# Interface Chemistry of a Nanobody Designed Against a TraR/DksA Regulator

The starting design is a nanobody (VHH) modelled against a helical face of a TraR/DksA family transcriptional regulator from the Patescibacteria group.

Target sequence: MAIPKDKLAELKETLLQEKERIQKNIKVLSKNMDFGDSPGMNNEEADESEETANELATIETLKDRVDNIDSALEKMAAGTYGVCDNCKGDIELELLEANPESAVCKKCKD

Starting design: QVQLVESGGGLVQAEGSLRLSCLVSGDIFDDNSMGWYRQAPGKQREFVARIGHRGGLYYADSVRGRFTISKDNSKKTLYLQMGSLQPEDTAVYYCRLLYYDDYWGQGTQVTVSS

All structures and outcomes here come from computational prediction, and none has been confirmed by experiment. Residues are numbered sequentially along each chain, without an antibody numbering scheme.

The nanobody's CDR2 faces an acidic stretch of the target: Arg50 forms salt bridges with Asp67 and Glu74, while His53 and Arg54 engage Asp64. Ser33 in CDR1 hydrogen-bonds to target Asp67, and framework residues Tyr37 and Phe47 meet target Glu74. CDR3 reaches across to a more basic helix, pairing its Asp101 and Asp102 with target Lys27 and Lys19, respectively.

## Round 1. G52N and R96K

Combining G52N in CDR2 with R96K in CDR3 is computed to be favorable, and this variant becomes the working design. Gly52 only grazes target Asp67, whereas Asn52 rests against it and donates a hydrogen bond. Binder Tyr58 also gains a bond to Asp67, although Ser33 and His53 lose theirs. Lys96, like arginine, pairs with target Asp70 near the similarly charged Lys19. The new amide is a plausible source of the gain, but neither mutation is tested alone.

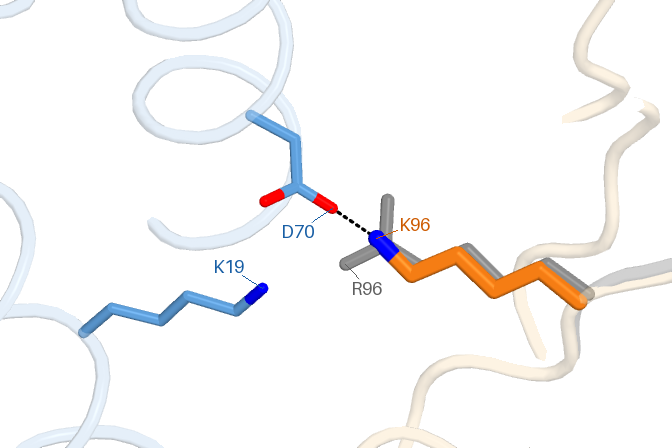
R96K beside target Lys19 and Asp70, with the old side chain gray, the new one orange and target residues blue. Only one of the repeated predictions is pictured each time, with dashes for its possible hydrogen bonds; the text counts only contacts that most of the models share.

## Round 2. D31S and R50Y

With D31S in CDR1 and R50Y in CDR2, the nanobody is a far poorer predicted binder. In the working design, the Asp31 backbone bonds to target Lys63, and Arg50 links target Asp67, Ser71 and Glu74. The variant cannot be placed reliably, so its contacts are unknown. Because serine could keep a backbone bond, suspicion falls on the loss of arginine.

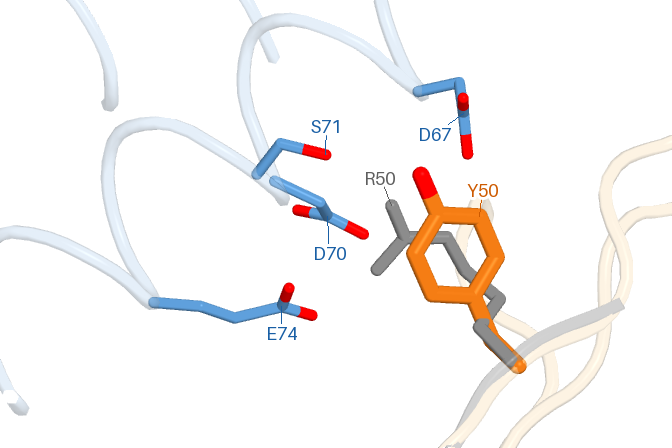
R50Y, overlaid on the earlier design's pose, with target Asp67, Asp70, Ser71 and Glu74.

## Round 3. R50Y

R50Y alone is predicted to be very harmful. Again no dependable pose emerges, showing that this mutation suffices for a large loss without D31S. A neutral phenol cannot reproduce arginine's salt bridges to target Asp67 and Glu74, and probably leaves this acidic patch without a countercharge.

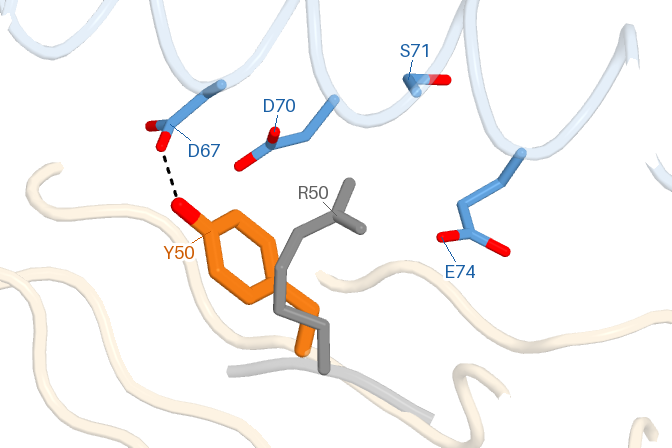
R50Y among target Asp67, Asp70, Ser71 and Glu74.

## Round 4. R54Y and D102T

The variant carrying R54Y in CDR2 and D102T in CDR3 is far inferior by the score, and its placement is uncertain. Binder Arg54 normally pairs with target Asp64, while Asp102 pairs with target Lys19 and hydrogen-bonds to Gln23. Removing charged partners for both helices may explain the loss, though each mutation's share is unknown.

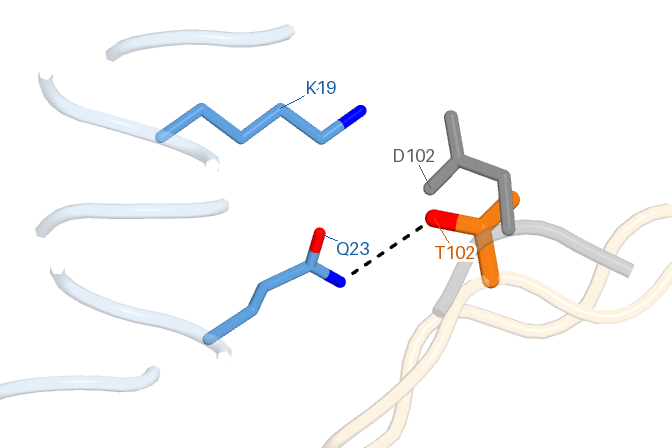
D102T near target Lys19 and Gln23.

## Round 5. H53N and L98F

Together, H53N in CDR2 and L98F in CDR3 are computed to be unfavorable. Asn53 keeps histidine's hydrogen bond to target Asp64 and its contact with Lys63, but no longer packs against Asp64. Phe98 leans on target Asp70, whereas leucine meets the nonpolar Val66. Either the smaller side chain at 53 or the bulkier one at 98 could be responsible.

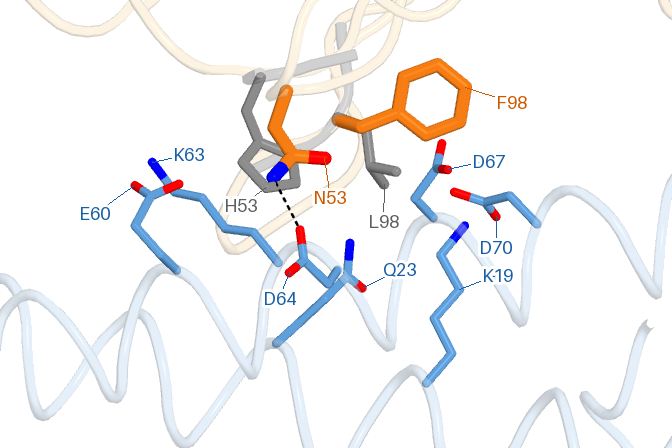
H53N and L98F with target residues including Lys63, Asp64 and Asp70.

## Round 6. D101I

The CDR3 mutation D101I is predicted to be helpful and is carried forward. Asp101 has already lost its initial salt bridge to target Lys27, and both it and isoleucine merely brush target Gln23. Elsewhere, target Asp67 exchanges its bonds to binder Arg50, Asn52 and Tyr58 for one to Ser33, and binder Leu98 gains contact with target Asp70. These shifts do not clearly explain the improvement.

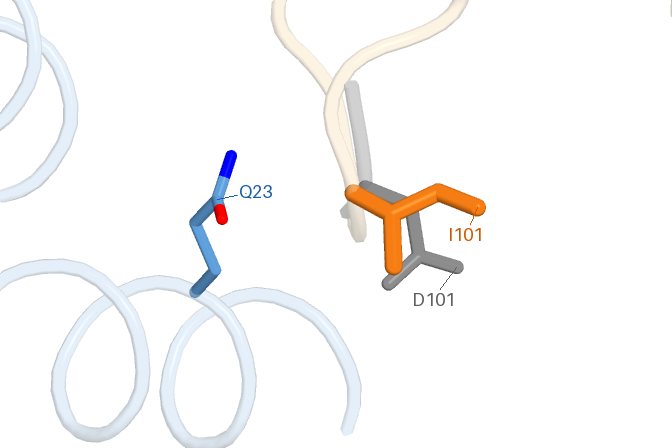
D101I next to target Gln23.

## Round 7. Y100K

Y100K in CDR3 is predicted to be harmless but brings no gain, so the working design keeps tyrosine. Tyr100 lies against target Ile26, Lys27 and Ser30; lysine retains the Ile26 and Lys27 contacts. Its long hydrocarbon stem apparently substitutes for the ring, suggesting that aromaticity is dispensable here.

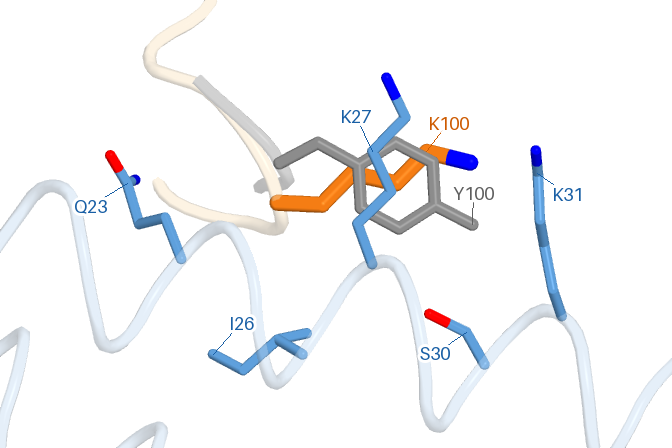
Y100K with target Gln23, Ile26, Lys27, Ser30 and Lys31.

## Round 8. R50S

R50S in CDR2 yields a much poorer predicted binder, with no trustworthy pose. Arg50 at this stage forms a salt bridge only with target Glu74, yet still appears essential. Since small serine fails as bulky tyrosine does, the likely requirement is a positive charge with sufficient reach.

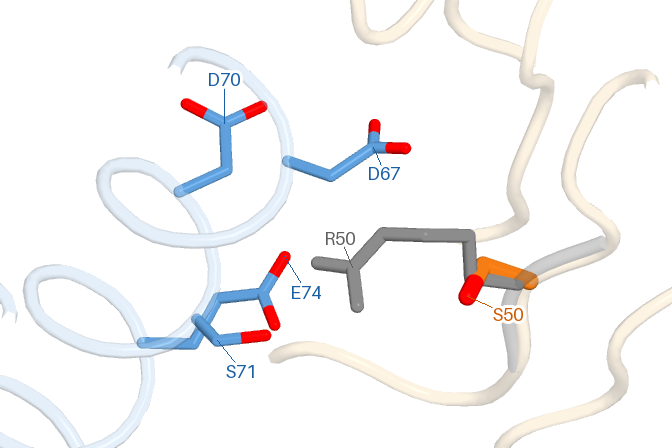
R50S, superimposed on the earlier design's pose, with target Asp67, Asp70, Ser71 and Glu74.

## Round 9. Y100D and D102M

The CDR3 pair Y100D and D102M is computed to be strongly unfavorable. Asp100 only skims target Gln23 and Lys27, giving up tyrosine's packing without forming a salt bridge. Met102 finds no stable partner, whereas Asp102 engages target Lys19 and Gln23. Binder Asn32, Ser33 and Tyr37 also lose hydrogen bonds. A loosened CDR3 seems to outweigh the return of binder Arg50 and Asn52 to target Asp67.

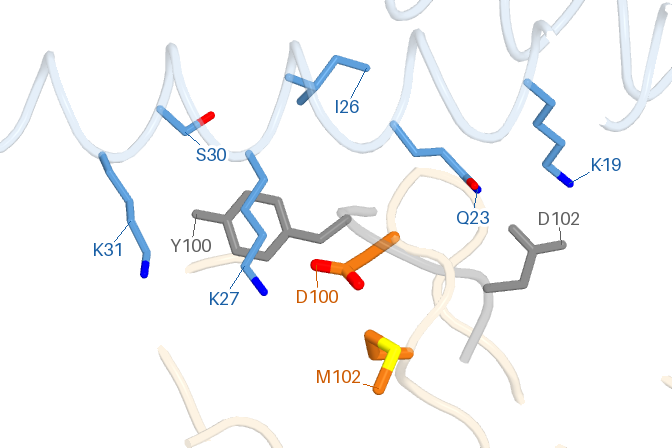
Y100D and D102M with target residues including Lys19, Gln23, Ile26 and Lys27.

## Round 10. D31L and R54K

Introducing D31L in CDR1 and R54K in CDR2 gives a design that is inferior by the score. Leu31 preserves the backbone bond to target Lys63. Lys54 keeps the salt bridge to target Asp64, but its packing moves to Glu60, and binder Lys96 loses its bridge to target Asp70. These changes may account for the decline, although a cost from leucine cannot be excluded.

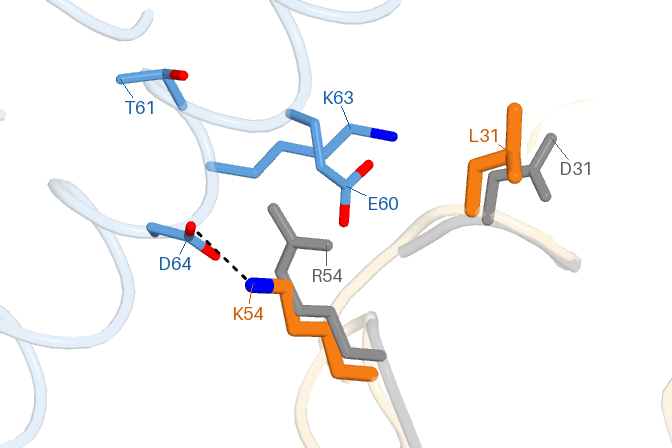
R54K and D31L beside target Glu60, Thr61, Lys63 and Asp64.

## Round 11. S33I and D102L

S33I in CDR1, combined with D102L in CDR3, is predicted to be severely harmful, leaving the binding geometry unresolved. Ser33 ordinarily hydrogen-bonds to target Asp67, and Asp102 engages target Lys19 and Gln23. Both replacements are hydrocarbons unable to make such bonds, and presumably suit these polar surroundings badly.

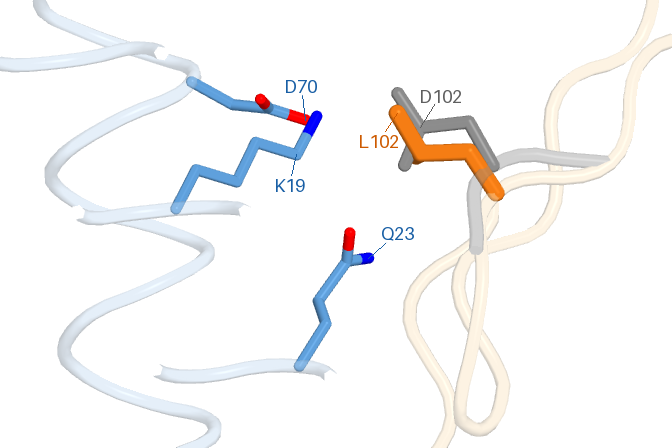
D102L, laid onto the earlier design's pose, near target Lys19, Gln23 and Asp70.

## Round 12. R50Q and H53A

The CDR2 mutations R50Q and H53A produce a far poorer predicted binder that lacks a reliable orientation. Glutamine can donate hydrogen bonds but cannot replace the salt bridge to target Glu74. Alanine removes the ring that lies against target Lys63 and bonds to Asp64. Given the earlier single mutations, losing Arg50 could explain this result, so the cost of H53A remains unknown.

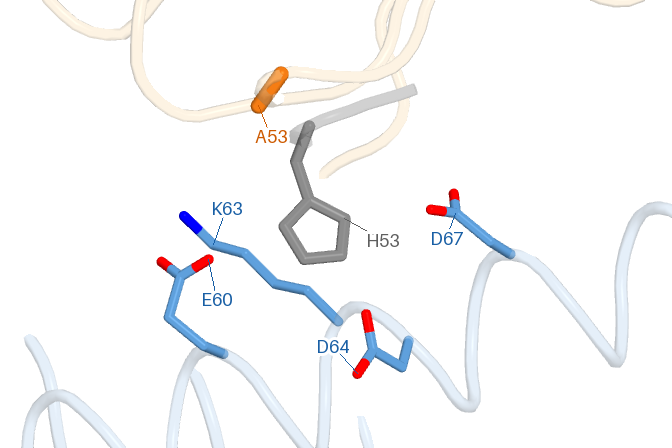
H53A, placed on the earlier design's pose, with target Glu60, Lys63, Asp64 and Asp67.

## Round 13. R50N and Y100L

Pairing R50N in CDR2 with Y100L in CDR3 is computed to be highly unfavorable. Without a credible pose, it is unclear whether leucine inherits tyrosine's contacts with target Ile26, Lys27 and Ser30. Short, neutral Asn50 is the likelier cause, because it again deprives target Glu74 of its charged partner.

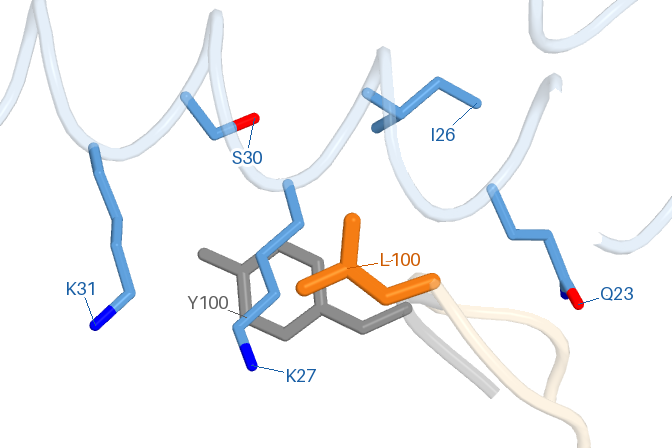
Y100L, overlaid on the earlier design's pose, with target residues including Ile26, Lys27 and Ser30.

## Round 14. L98Y and D102Y

In CDR3, L98Y and D102Y are together computed to be neutral, and the working design is unchanged. Tyr98 keeps contact with target Asp70 but loses Val66. Tyr102 gives up the salt bridge to target Lys19, yet still bonds to Gln23, and replaces a like-charge approach to Asp70 with a hydrogen bond and packing. The salt bridge thus seems replaceable when other contacts compensate.

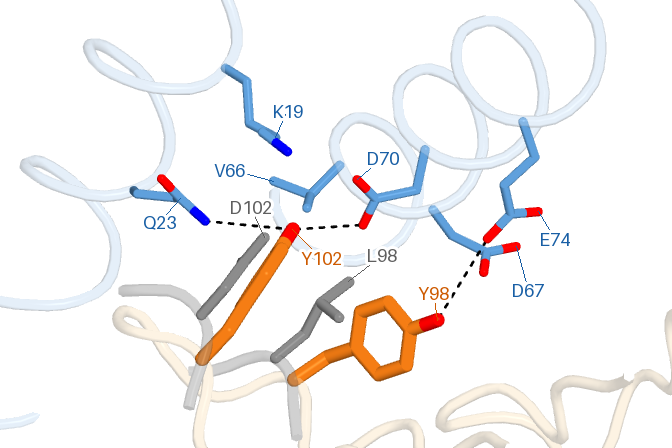
D102Y and L98Y with target residues including Lys19, Gln23, Val66 and Asp70.

## Round 15. L98T and Y100M

The CDR3 variant with L98T and Y100M is superior by the score and becomes the working design. Both positions actually lose packing: Thr98 only lightly touches target Gln23, Val66 and Asp70, and Met100 retains just target Lys27. Meanwhile, binder Arg50 and Asn52 regain their bonds to target Asp67 as Ser33 releases it. Slimmer side chains may let the nanobody settle better, but the same Asp67 exchange occurs in poorer variants and cannot alone explain the gain.

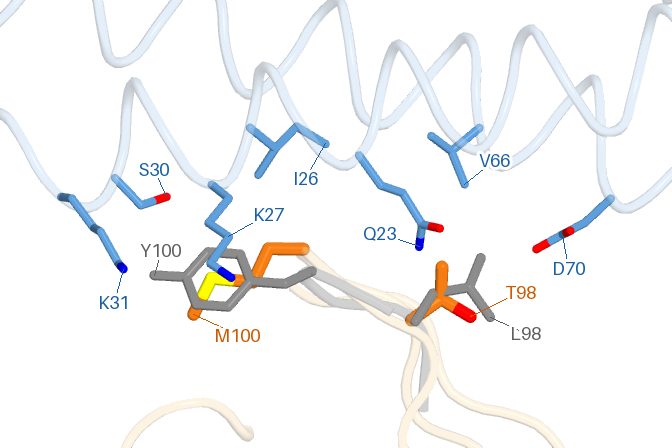
Y100M and L98T with target residues including Gln23, Lys27, Val66 and Asp70.

## Round 16. Y99F and D102N

Y99F with D102N, both in CDR3, is predicted to be harmful. Phe99 still rests on target Ile26 and Lys63 but lacks the hydroxyl that bonds to Ser30. Asn102 keeps the bond to target Gln23 while forfeiting the Lys19 salt bridge. Each mutation preserves shape but removes a polar interaction without replacement, which plausibly explains their joint cost.

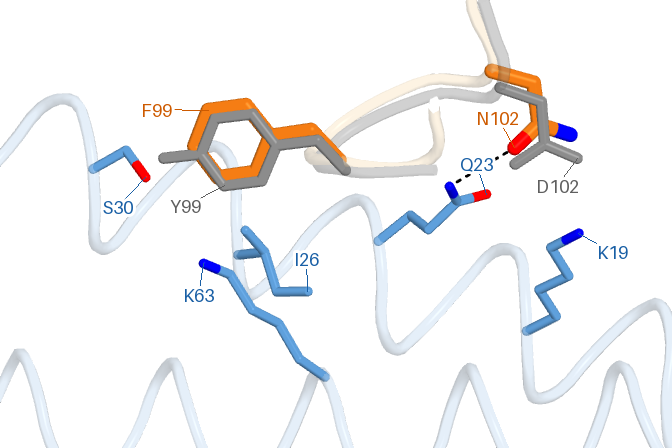
Y99F and D102N near target Lys19, Gln23, Ile26, Ser30 and Lys63.

## Round 17. Y99H and D102E

With Y99H and D102E in CDR3, the design is far inferior by the score. His99 keeps only its backbone bond to target Gln23, losing tyrosine's contacts with Ile26, Ser30 and Lys63. The longer Glu102 still pairs with target Lys19, but loses Gln23 and approaches the negatively charged Asp70. Conserving a ring and a charge is apparently insufficient when their fit changes.

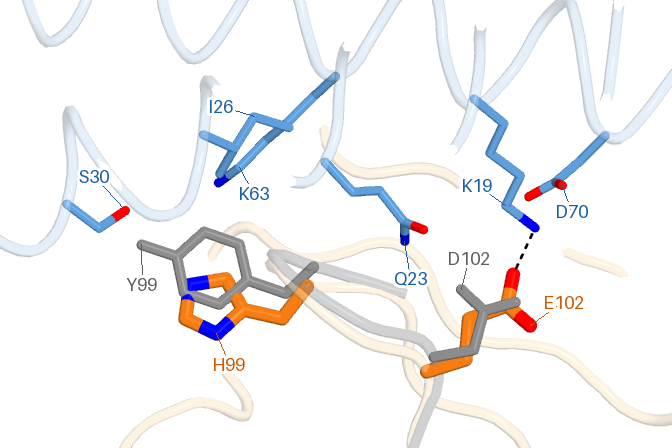
Y99H and D102E with target Lys19, Gln23, Ile26, Ser30, Lys63 and Asp70.

## The resulting design and the target's preferences

The best design overall comes from round 15. It carries G52N, R96K, L98T, Y100M and D101I, and is a far better predicted binder than the starting nanobody, with a confidently modelled interface.

Final design: QVQLVESGGGLVQAEGSLRLSCLVSGDIFDDNSMGWYRQAPGKQREFVARINHRGGLYYADSVRGRFTISKDNSKKTLYLQMGSLQPEDTAVYYCKLTYMIDYWGQGTQVTVSS

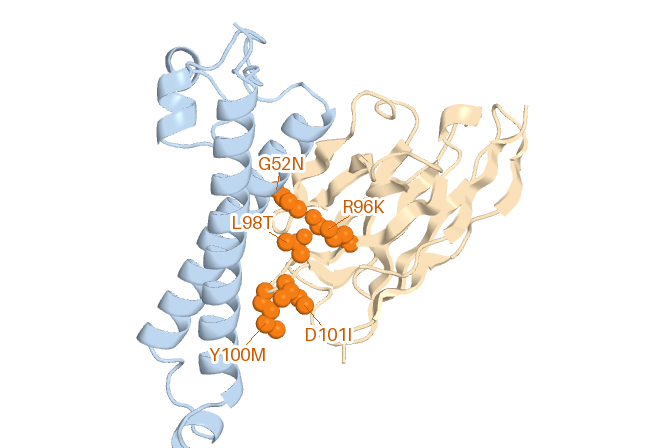
The final complex, with the target pale blue, the binder pale orange and side chains that differ from the start as orange spheres.

The predictions favor positive charges and hydrogen-bond donors along the target's acidic helix. Binder Arg50, facing target Asp67, Ser71 and Glu74, is the clearest requirement: every variant with a neutral residue there fares far worse. Around it, binder Asn52 bonds to target Asp67, His53 and Arg54 hold Asp64, Lys96 pairs with Asp70, and the unmutated Tyr37 and Phe47 meet Glu74.

In CDR3, the predictions favor Tyr99, whose ring lies against target Ile26 and Lys63 while its hydroxyl reaches Ser30. Position 102 suits a side chain that bonds to target Gln23 and a further partner, as aspartate does with Lys19 or tyrosine with Asp70. Positions 98, 100 and 101 allow more variation, with threonine, methionine and isoleucine the best combination found.

Most of these preferences rest on paired mutations and remain tentative. With that caution, the predictions argue against removing Arg50, trimming Tyr99, placing aspartate at 100, or putting nonpolar side chains at 102.